# Substitutions in a nanobody against a Roseimaritima Hpt domain protein

The target is an Hpt domain protein from Roseimaritima.

Target sequence: MNEHQKNRFSAALRRLAGDTDLLCCMASMVASDAEEVLAKLTRAIEAGDTASVSVTAHQLKGMLSTFETDSPVTELQELIDAARRHDAEATREQFQSLEPQLSELLAEISALQQRV

Starting nanobody, numbered sequentially along the chain: DVQLQESGGGLVQAGGSLRLSCAASGSTSSIKVMGWWRQAPGKEREFVARIMRDGTKYLADSVKGRFTISIDSAENTLALQMNRLKPEDTAVYYCFAAGYPEYWGQGTQVTVSS

The predicted pose of the binder on its target:
């Protein structure tokens, strides 16, 4: 990991006892799985399927929480709550503003991948 | 949630063997990797060994040929067989599991006397 990446993920590293190899290993596990889940969430939003939005957003939140415990991960809980109220329009609007931030976070996580 | 419980630590003479176990319970179907990290007094936690869901194993160079990692999927039990132990292997050994999120055990002490 370079200095920029260590600064960006410093809180995640502290939770992992400073183990950069472990953080990179976890990034390798999450990167492609989280892209699949984000795609599934996108389709559920487009379909107005609030039950699927709730499940899929919860799954994505869990995957990303190793790397980030603040925004945009905290906003996934707001999306989950709106889906549980069956408010498909709120989920669509919230996801539209949230999706670019999730995509950026996934790109940053993917950049941590290490050869193993 | 996943709970990890280590066992098998203790005091052993140099050249001896120990077998560590880690029982995983709870929502274990999401686990993609399990392994062992260790921390000696005054040092940072260091990687020892891990095993991926597909069965692929990785060991630190310092333990290759002496340590073997395995998993009993029927009992969700991770094992670390430690042979030809050295005083430098003295540490608290932590069981680790990750899928989403990560889980750590509380650790088990291994002490290798000369």
């Amino acid at each position: 990991m370079n200095e920029h990446q260590k600064n960006r993920f410093s809180a995640a590293l502290r939770r992992l006892a400073g183990d950069t190899d472990l953080l990179c290993c976890m990034a390798s596990m999450v990167a492609s799985d989280a892209e699949e889940v984000l795609a599934k969430l996108t389709r559920a939003i487009e379909a107005g399927d609030t039950a699927s939005v709730s499940v899929t957003a919860h799954q994505l939140k869990g995957m990303l929480s190793t790397f980030e415990t603040d925004s945009p991960v905290t906003e996934l809980q707001e999306l989950i709550d709106a889906a549980r109220r069956h408010d498909a329009e709120a989920t669509r609007e919230q996801f539209q503003s949230l999706e670019p931030q999730l995509s950026e976070l996934l790109a940053e996580i993917s950049a941590l991948q290490q050869r193993v | 949630d996943v709970q990890l419980q280590e066992s098998g630590g203790g005091l052993v003479q140099a050249g001896g063997s120990l077998r560590l176990s880690c029982a995983a319970s709870g929502s274990t179907s999401s686990i993609k990797v399990m392994g062992w990290w260790r921390q000696a007094p005054g040092k940072e936690r260091e990687f020892v060994a891990r095993i991926m869901r597909d069965g692929t194993k990785y060991l630190a160079d310092s333990v290759k040929g002496r340590f073997t990692i395995s998993i009993d999927s029927a009992e969700n039990t991770l094992a670390l067989q430690m042979n030809r132990l050295k005083p430098e292997d003295t540490a608290v050994y932590y069981c680790f599991a990750a899928g989403y999120p990560e889980y750590w055990g509380q650790g088990t002490q291994v002490t290798v006397s000369s």

All structures and outcomes here come from computation, and none from experiment.

## Y100S

Problem: Tyr100, in the binder's CDR3 loop, lies against target Val30 and Met63 and hydrogen-bonds to target Asp33 and the Met29 backbone. What happens to binding in the Y100S mutant?

Solution: It is predicted to go down, and the mutant cannot be placed reliably. Serine alone probably cannot replace the ring's packing.

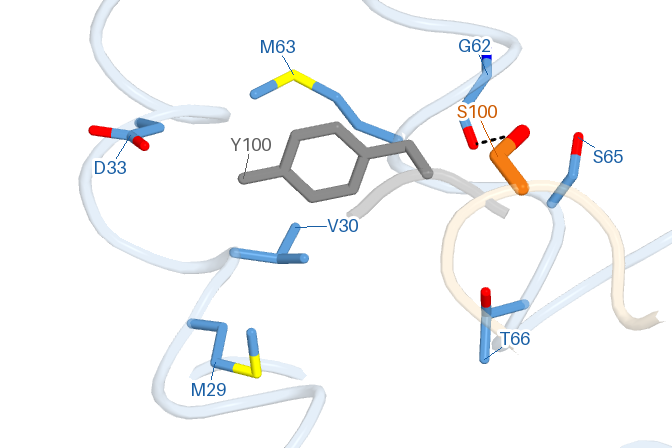
Y100S near target Met29, Val30, Asp33 and Met63, with the old side chain gray, the new one orange and target residues blue. Only one of the repeated predictions is pictured each time, with dashes for its possible hydrogen bonds; the discussion ignores those that don't recur across predictions.

## K32M, R50P and F96L

Problem: The binder's Lys32 (CDR1) forms a salt bridge with target Asp33, while its Arg50 (CDR2) and Phe96 (CDR3) touch target Cys25 and Leu22, respectively. Do K32M, R50P and F96L together help or harm binding?

Solution: They harm predicted binding, and no dependable arrangement emerges. Lost charge, lost packing or a backbone strained by proline could each contribute.

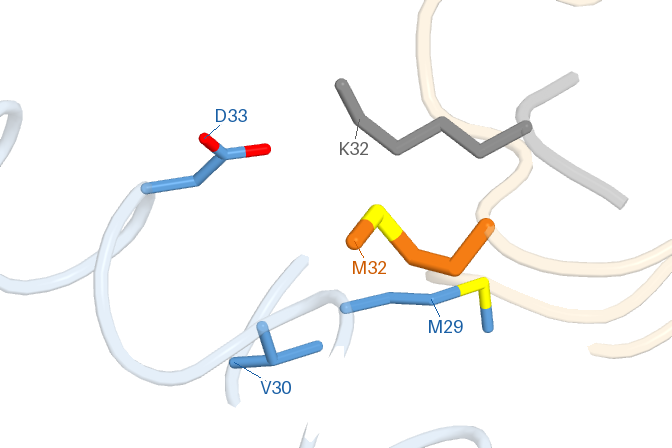
K32M, overlaid on the earlier pose, near target Met29, Val30 and Asp33.

## P101I

Problem: The binder's Pro101, in CDR3, makes no consistent target contact. Will P101I let the binder engage more strongly?

Solution: No, less strongly, by prediction. The mutant's placement is uncertain, so contacts do not explain the loss.

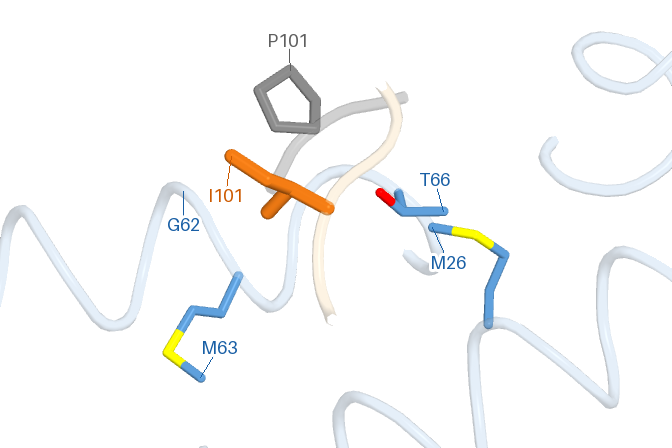
P101I beside target Met26, Gly62, Met63 and Thr66.

## V33Y, Y58W and Y100R

Problem: The binder's Val33 (CDR1) touches target Met29, its Tyr58 (CDR2) touches target Val116, and its Tyr100 spans target Met29, Val30, Asp33 and Met63. Do V33Y, Y58W and Y100R strengthen or weaken the complex?

Solution: They weaken the modelled complex greatly, leaving no clear binding mode. Crowding or a poorly accommodated charge is plausible, but no single substitution can be blamed.

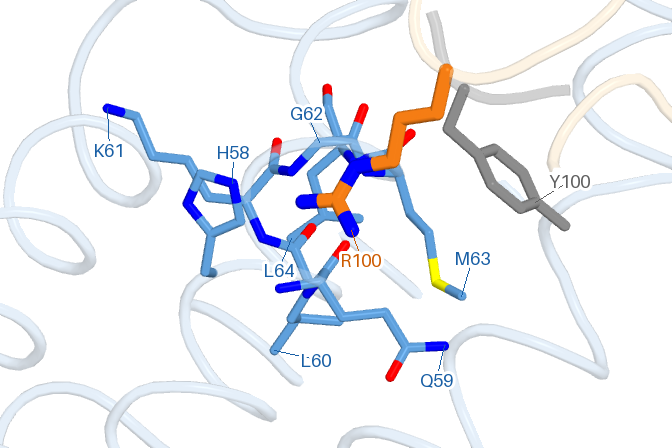
Y100R, overlaid on the earlier pose, near target residues His58 to Leu64.

## V33I

Problem: The binder's Val33 rests against target Met29, and isoleucine adds one carbon. What happens to binding with V33I?

Solution: Predicted binding rises sharply, and this mutant becomes the current lead. Ile33 reaches target Leu22 as well as Met29, probably filling a hydrophobic gap.

Other contacts shift too. The binder's Phe96 picks up target Leu16, its Ala98 replaces its Glu102 against target Met26, and its Arg50 leaves target Cys25. Framework Trp104 trades target Leu22 for a hydrogen bond to the target's Arg15 backbone.

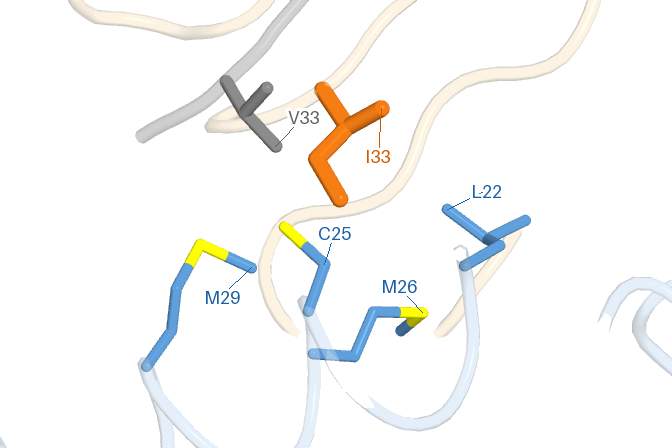
V33I among target Leu22, Cys25, Met26 and Met29.

## E102L

Problem: In the current lead, CDR3's Glu102 touches target Leu16 and hydrogen-bonds to target Thr66. Does E102L help or harm binding?

Solution: It harms predicted binding badly. Leucine keeps the Leu16 contact but cannot make the hydrogen bond, and binder Lys32 loses its salt bridge. The reshuffled packing nearby apparently fails to compensate.

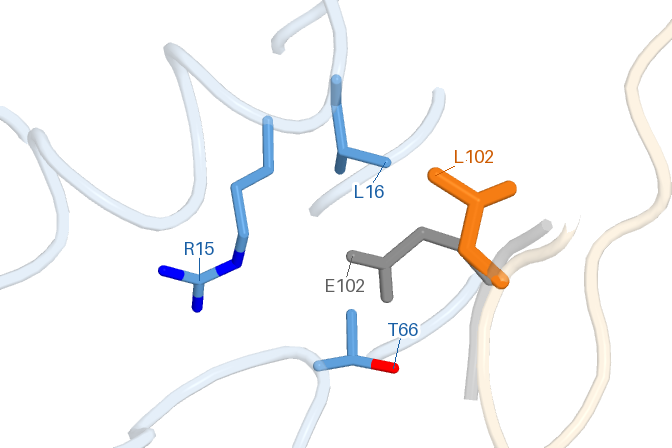
E102L beside target Arg15, Leu16 and Thr66.

## G99S, Y100S and E102L

Problem: In CDR3, Gly99 has no regular target partner, Tyr100 contacts target Met29, Val30, Asp33, Gly62 and Met63, and Glu102 contacts target Leu16 and Thr66. Will G99S, Y100S and E102L let the binder engage more strongly?

Solution: No, far less strongly in the prediction, which offers no trustworthy pose. The loop may be giving up its ring and its bond to Thr66 for too little in return.

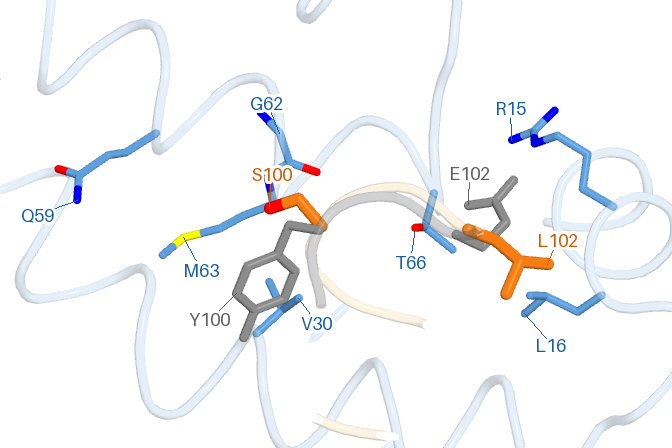
Y100S and E102L, overlaid on the earlier pose, near target Leu16, Val30, Met63 and Thr66.

## Y100S on the V33I background

Problem: The current lead's Tyr100 covers target Val30, Gly62 and Met63 and hydrogen-bonds to target Met29 and Asp33. Does Y100S alone strengthen or weaken this complex?

Solution: It is predicted to weaken it severely, and the binder's position becomes uncertain. Ile33 evidently cannot make up for the missing ring.

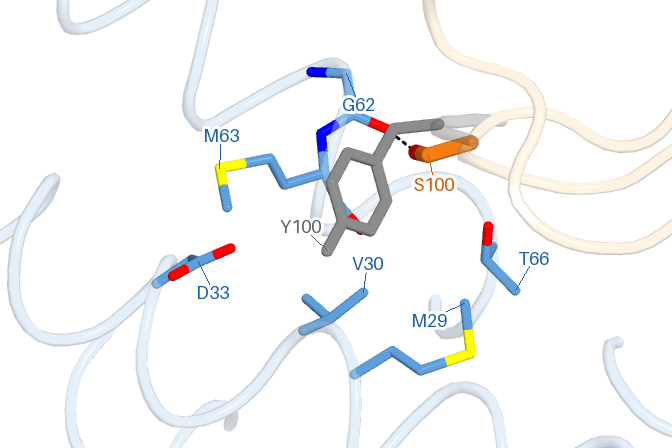
Y100S near target Met29, Val30, Asp33, Gly62 and Met63.

## F96L

Problem: The binder's Phe96 sits against target Leu16 and Leu22. What happens to binding in the F96L mutant?

Solution: It is expected to fall. Leu96 retains only Leu22, suggesting that the smaller side chain cannot bridge both target leucines.

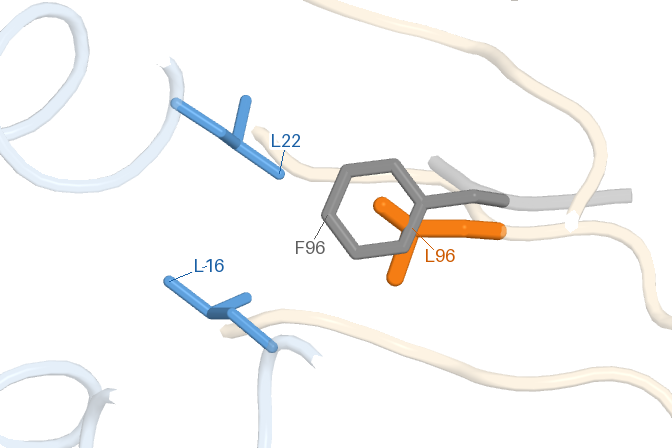
F96L beside target Leu16 and Leu22.

## M52H

Problem: In the current lead, CDR2's Met52 leans on target Cys25. Does M52H help or harm binding?

Solution: Neither, really, by prediction, so the substitution is not kept. His52 only grazes Cys25, a contact that seems to matter little here.

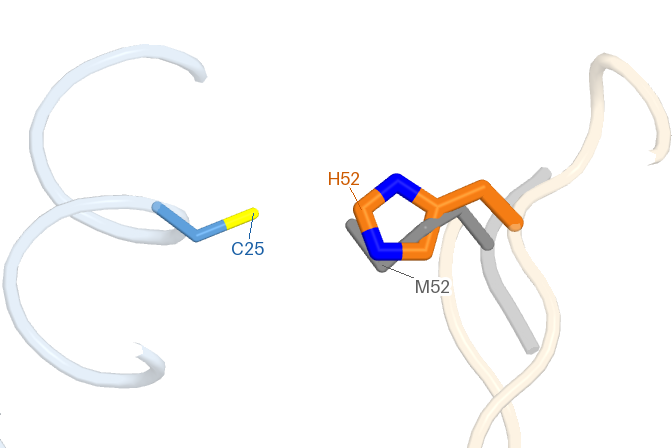
M52H beside target Cys25.

## K32R, P101I and E102L

Problem: Binder Lys32 touches target Met29 and pairs with target Asp33. In CDR3, Pro101 skims target Gly62 and Thr66, and Glu102 contacts target Leu16 and Thr66. Will K32R, P101I and E102L let the binder engage more strongly?

Solution: No, the computed binding is weaker. Arg32 keeps Met29 without the salt bridge, Ile101 only brushes the target, and Leu102 keeps Leu16 alone. Binder Tyr100 gains a hydrogen bond to Thr66, but it and binder Trp104 lose their bonds to the target backbone. The polar losses may outweigh that gain.

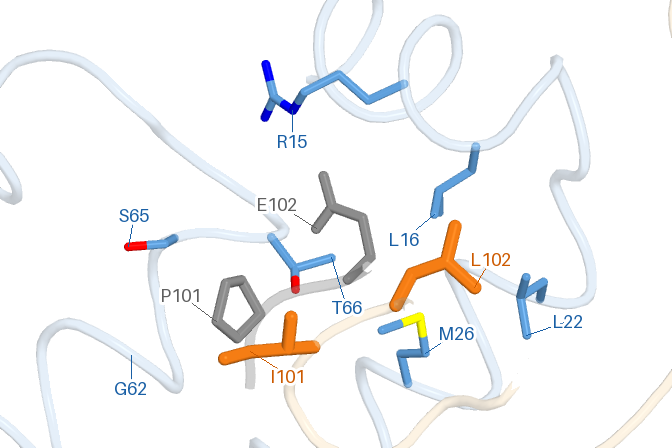
E102L and P101I near target Leu16, Met26, Gly62 and Thr66.

## A98S

Problem: Ala98, in CDR3, nestles against target Met26. Does A98S strengthen or weaken the complex?

Solution: It weakens the modelled complex. Ser98 still meets Met26, but binder Tyr100 loses its bond to target Met29, and binder Trp104 leaves target Ala17. A hydroxyl probably suits this nonpolar spot poorly.

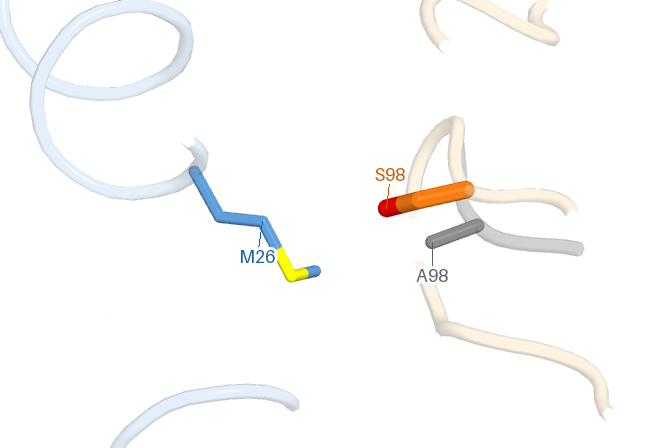
A98S beside target Met26.

## Y100S, P101I and E102L

Problem: The binder's Tyr100 contacts target Met29, Val30, Asp33, Gly62 and Met63. Its Pro101 skims target Gly62 and Thr66, and its Glu102 contacts target Leu16 and Thr66. What happens to binding when Y100S, P101I and E102L come together?

Solution: Predicted binding goes up greatly, and this mutant, which retains V33I, becomes the current lead. Ser100 keeps the hydrogen bonds to Asp33 and the Met29 backbone and still touches Val30 and Met63. Ile101 settles onto Gly62 and Met63, and Leu102 moves to target Met26. Framework Arg45 gains a bond to the target's Arg15 backbone, though binder Lys32 loses its salt bridge.

Each substitution scored as a setback alone in an earlier design, so the credit belongs to the combination. Plausibly, the small serine lets the loop reseat while its hydrophobic neighbors supply the packing that the ring provided.

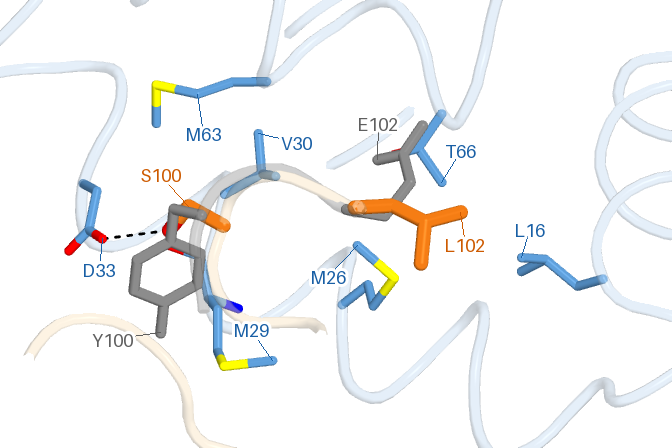
Y100S and E102L, with the two binders superimposed, near target Met26, Met29, Asp33 and Met63.

## T56A

Problem: The binder's Thr56, in CDR2, has no persistent contact with the target. Does T56A help or harm binding?

Solution: Neither, according to the prediction, and threonine stays. Ala56 also lacks a target partner, which likely explains the indifference.

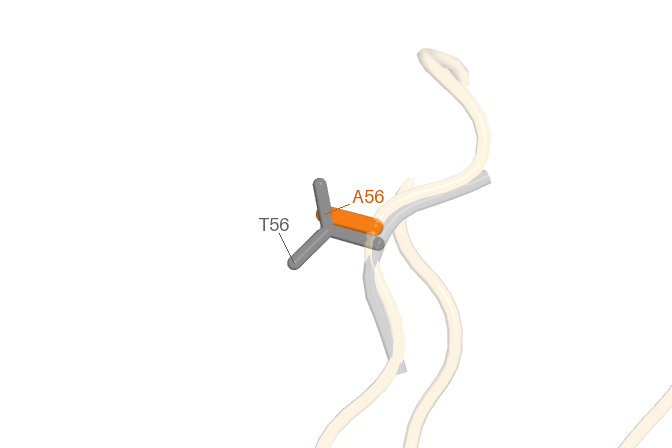
T56A, with no target residue near enough to draw.

## A98I

Problem: The binder's Ala98 still touches target Met26. Will A98I let the binder engage more strongly?

Solution: No, it is expected to bind much less strongly, with no well-defined placement. Given that serine also fared poorly, this site probably needs a side chain that is both small and nonpolar.

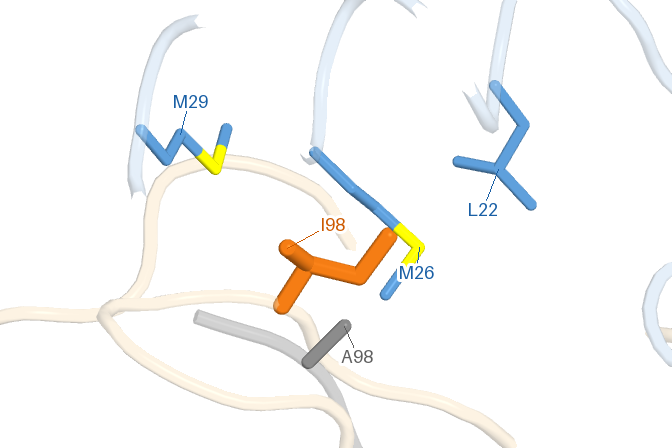
A98I near target Leu22, Met26 and Met29.

## I101N

Problem: The binder's Ile101 covers target Gly62 and Met63. Does I101N strengthen or weaken the complex?

Solution: It weakens the predicted complex greatly, and no convincing pose remains. Asparagine is similar in size but polar, which suggests that this version of the loop depends on hydrophobic contact here.

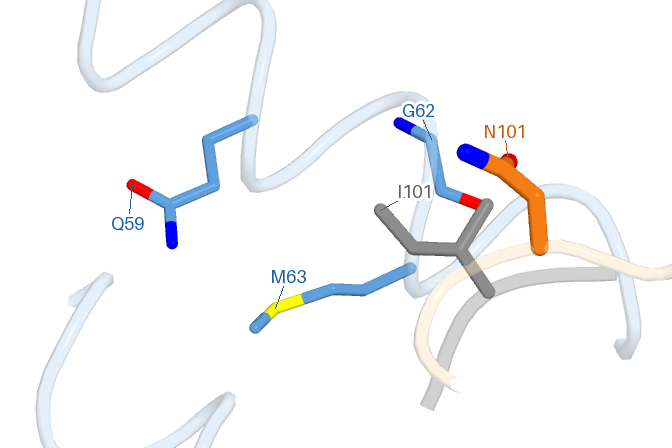
I101N beside target Gln59, Gly62 and Met63.

## M52H on the remodelled CDR3 background

Problem: The binder's Met52 now makes only glancing contact with target Cys25. What happens to binding with M52H?

Solution: It is predicted to go up, and M52H joins the current lead. His52 touches Cys25 just as lightly, so the contacts explain neither the gain nor why this substitution was neutral before.

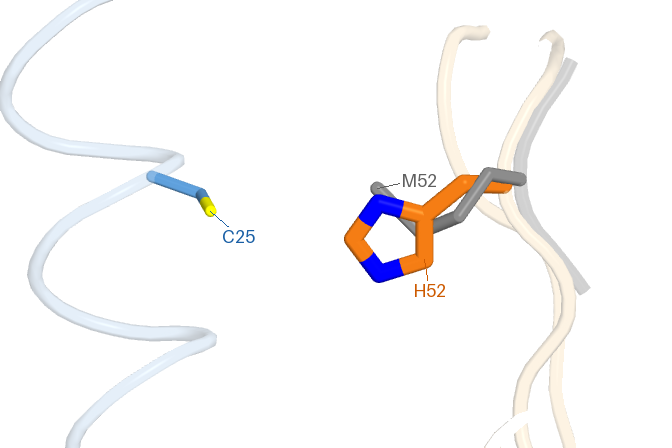
M52H near target Cys25.

## S100G

Problem: The binder's Ser100 hydrogen-bonds to target Asp33 and the Met29 backbone, and touches target Val30 and Met63. Does S100G help or harm binding?

Solution: It does great harm to computed binding. Gly100 loses both hydrogen bonds and keeps only faint contacts. Serine's value therefore seems to involve its hydroxyl as well as its size, and glycine may also loosen the loop.

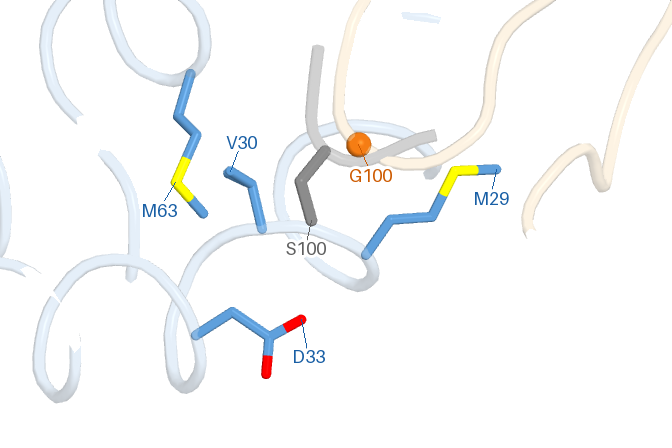
S100G among target Met29, Val30, Asp33 and Met63.

## L102Y

Problem: The binder's Leu102 rests on target Met26. Will L102Y let the binder engage more strongly?

Solution: No, far less strongly, by prediction. Tyr102 reaches target Leu16, Met26 and Thr66, but the binder's Arg45 and Ser100 lose their hydrogen bonds to the target backbone. The bulky ring probably nudges the binder out of position.

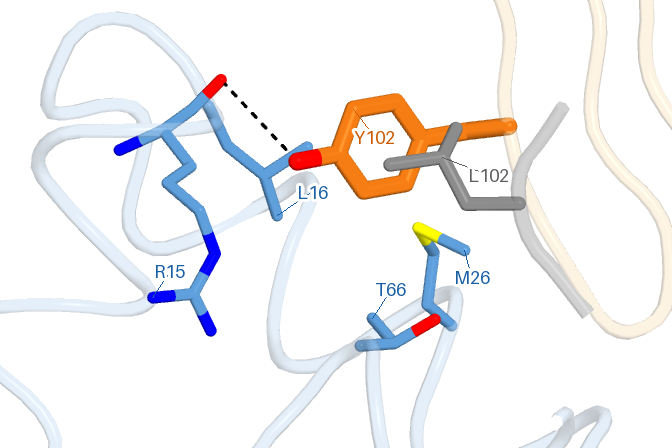
L102Y near target Arg15, Leu16, Met26 and Thr66.

## The design with V33I, M52H, Y100S, P101I and E102L

The best design overall carries these five substitutions. Its interface is modelled with confidence, and it is predicted to bind far better than the starting nanobody.

Final sequence: DVQLQESGGGLVQAGGSLRLSCAASGSTSSIKIMGWWRQAPGKEREFVARIHRDGTKYLADSVKGRFTISIDSAENTLALQMNRLKPEDTAVYYCFAAGSILYWGQGTQVTVSS

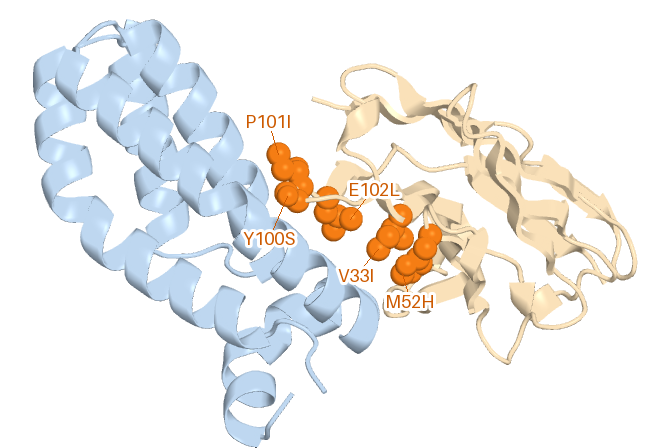
The whole final complex, with the target pale blue, the binder pale orange and the changed side chains as orange spheres.

## What this target wants from a binder

The predictions favor a CDR3 fitted closely to the target's largely hydrophobic helical surface. That means a small alanine at binder position 98 and a leucine at 102, both against target Met26, and a hydrophobic isoleucine at 101 over target Gly62 and Met63. Position 100 needs a side chain that hydrogen-bonds to target Asp33 and the Met29 backbone. Tyrosine does this in the original loop, while serine is favored only in the combination with Ile101 and Leu102.

Around that core, the models prefer isoleucine at binder position 33 and phenylalanine at 96, both on target Leu22. Histidine at 52 helps with the remodelled loop, for unclear reasons. The binder's Trp37, Arg45 and Arg50 extend the final interface by touching target Leu16, bonding to the target's Arg15 backbone and forming a salt bridge with target Asp19, respectively.

The predictions argue against bulk or polarity at binder position 98, leucine at 96, glycine at 100, asparagine at 101 and tyrosine at 102. They also warn against judging positions 100 to 102 one at a time, since the side chain each prefers depends on its neighbors.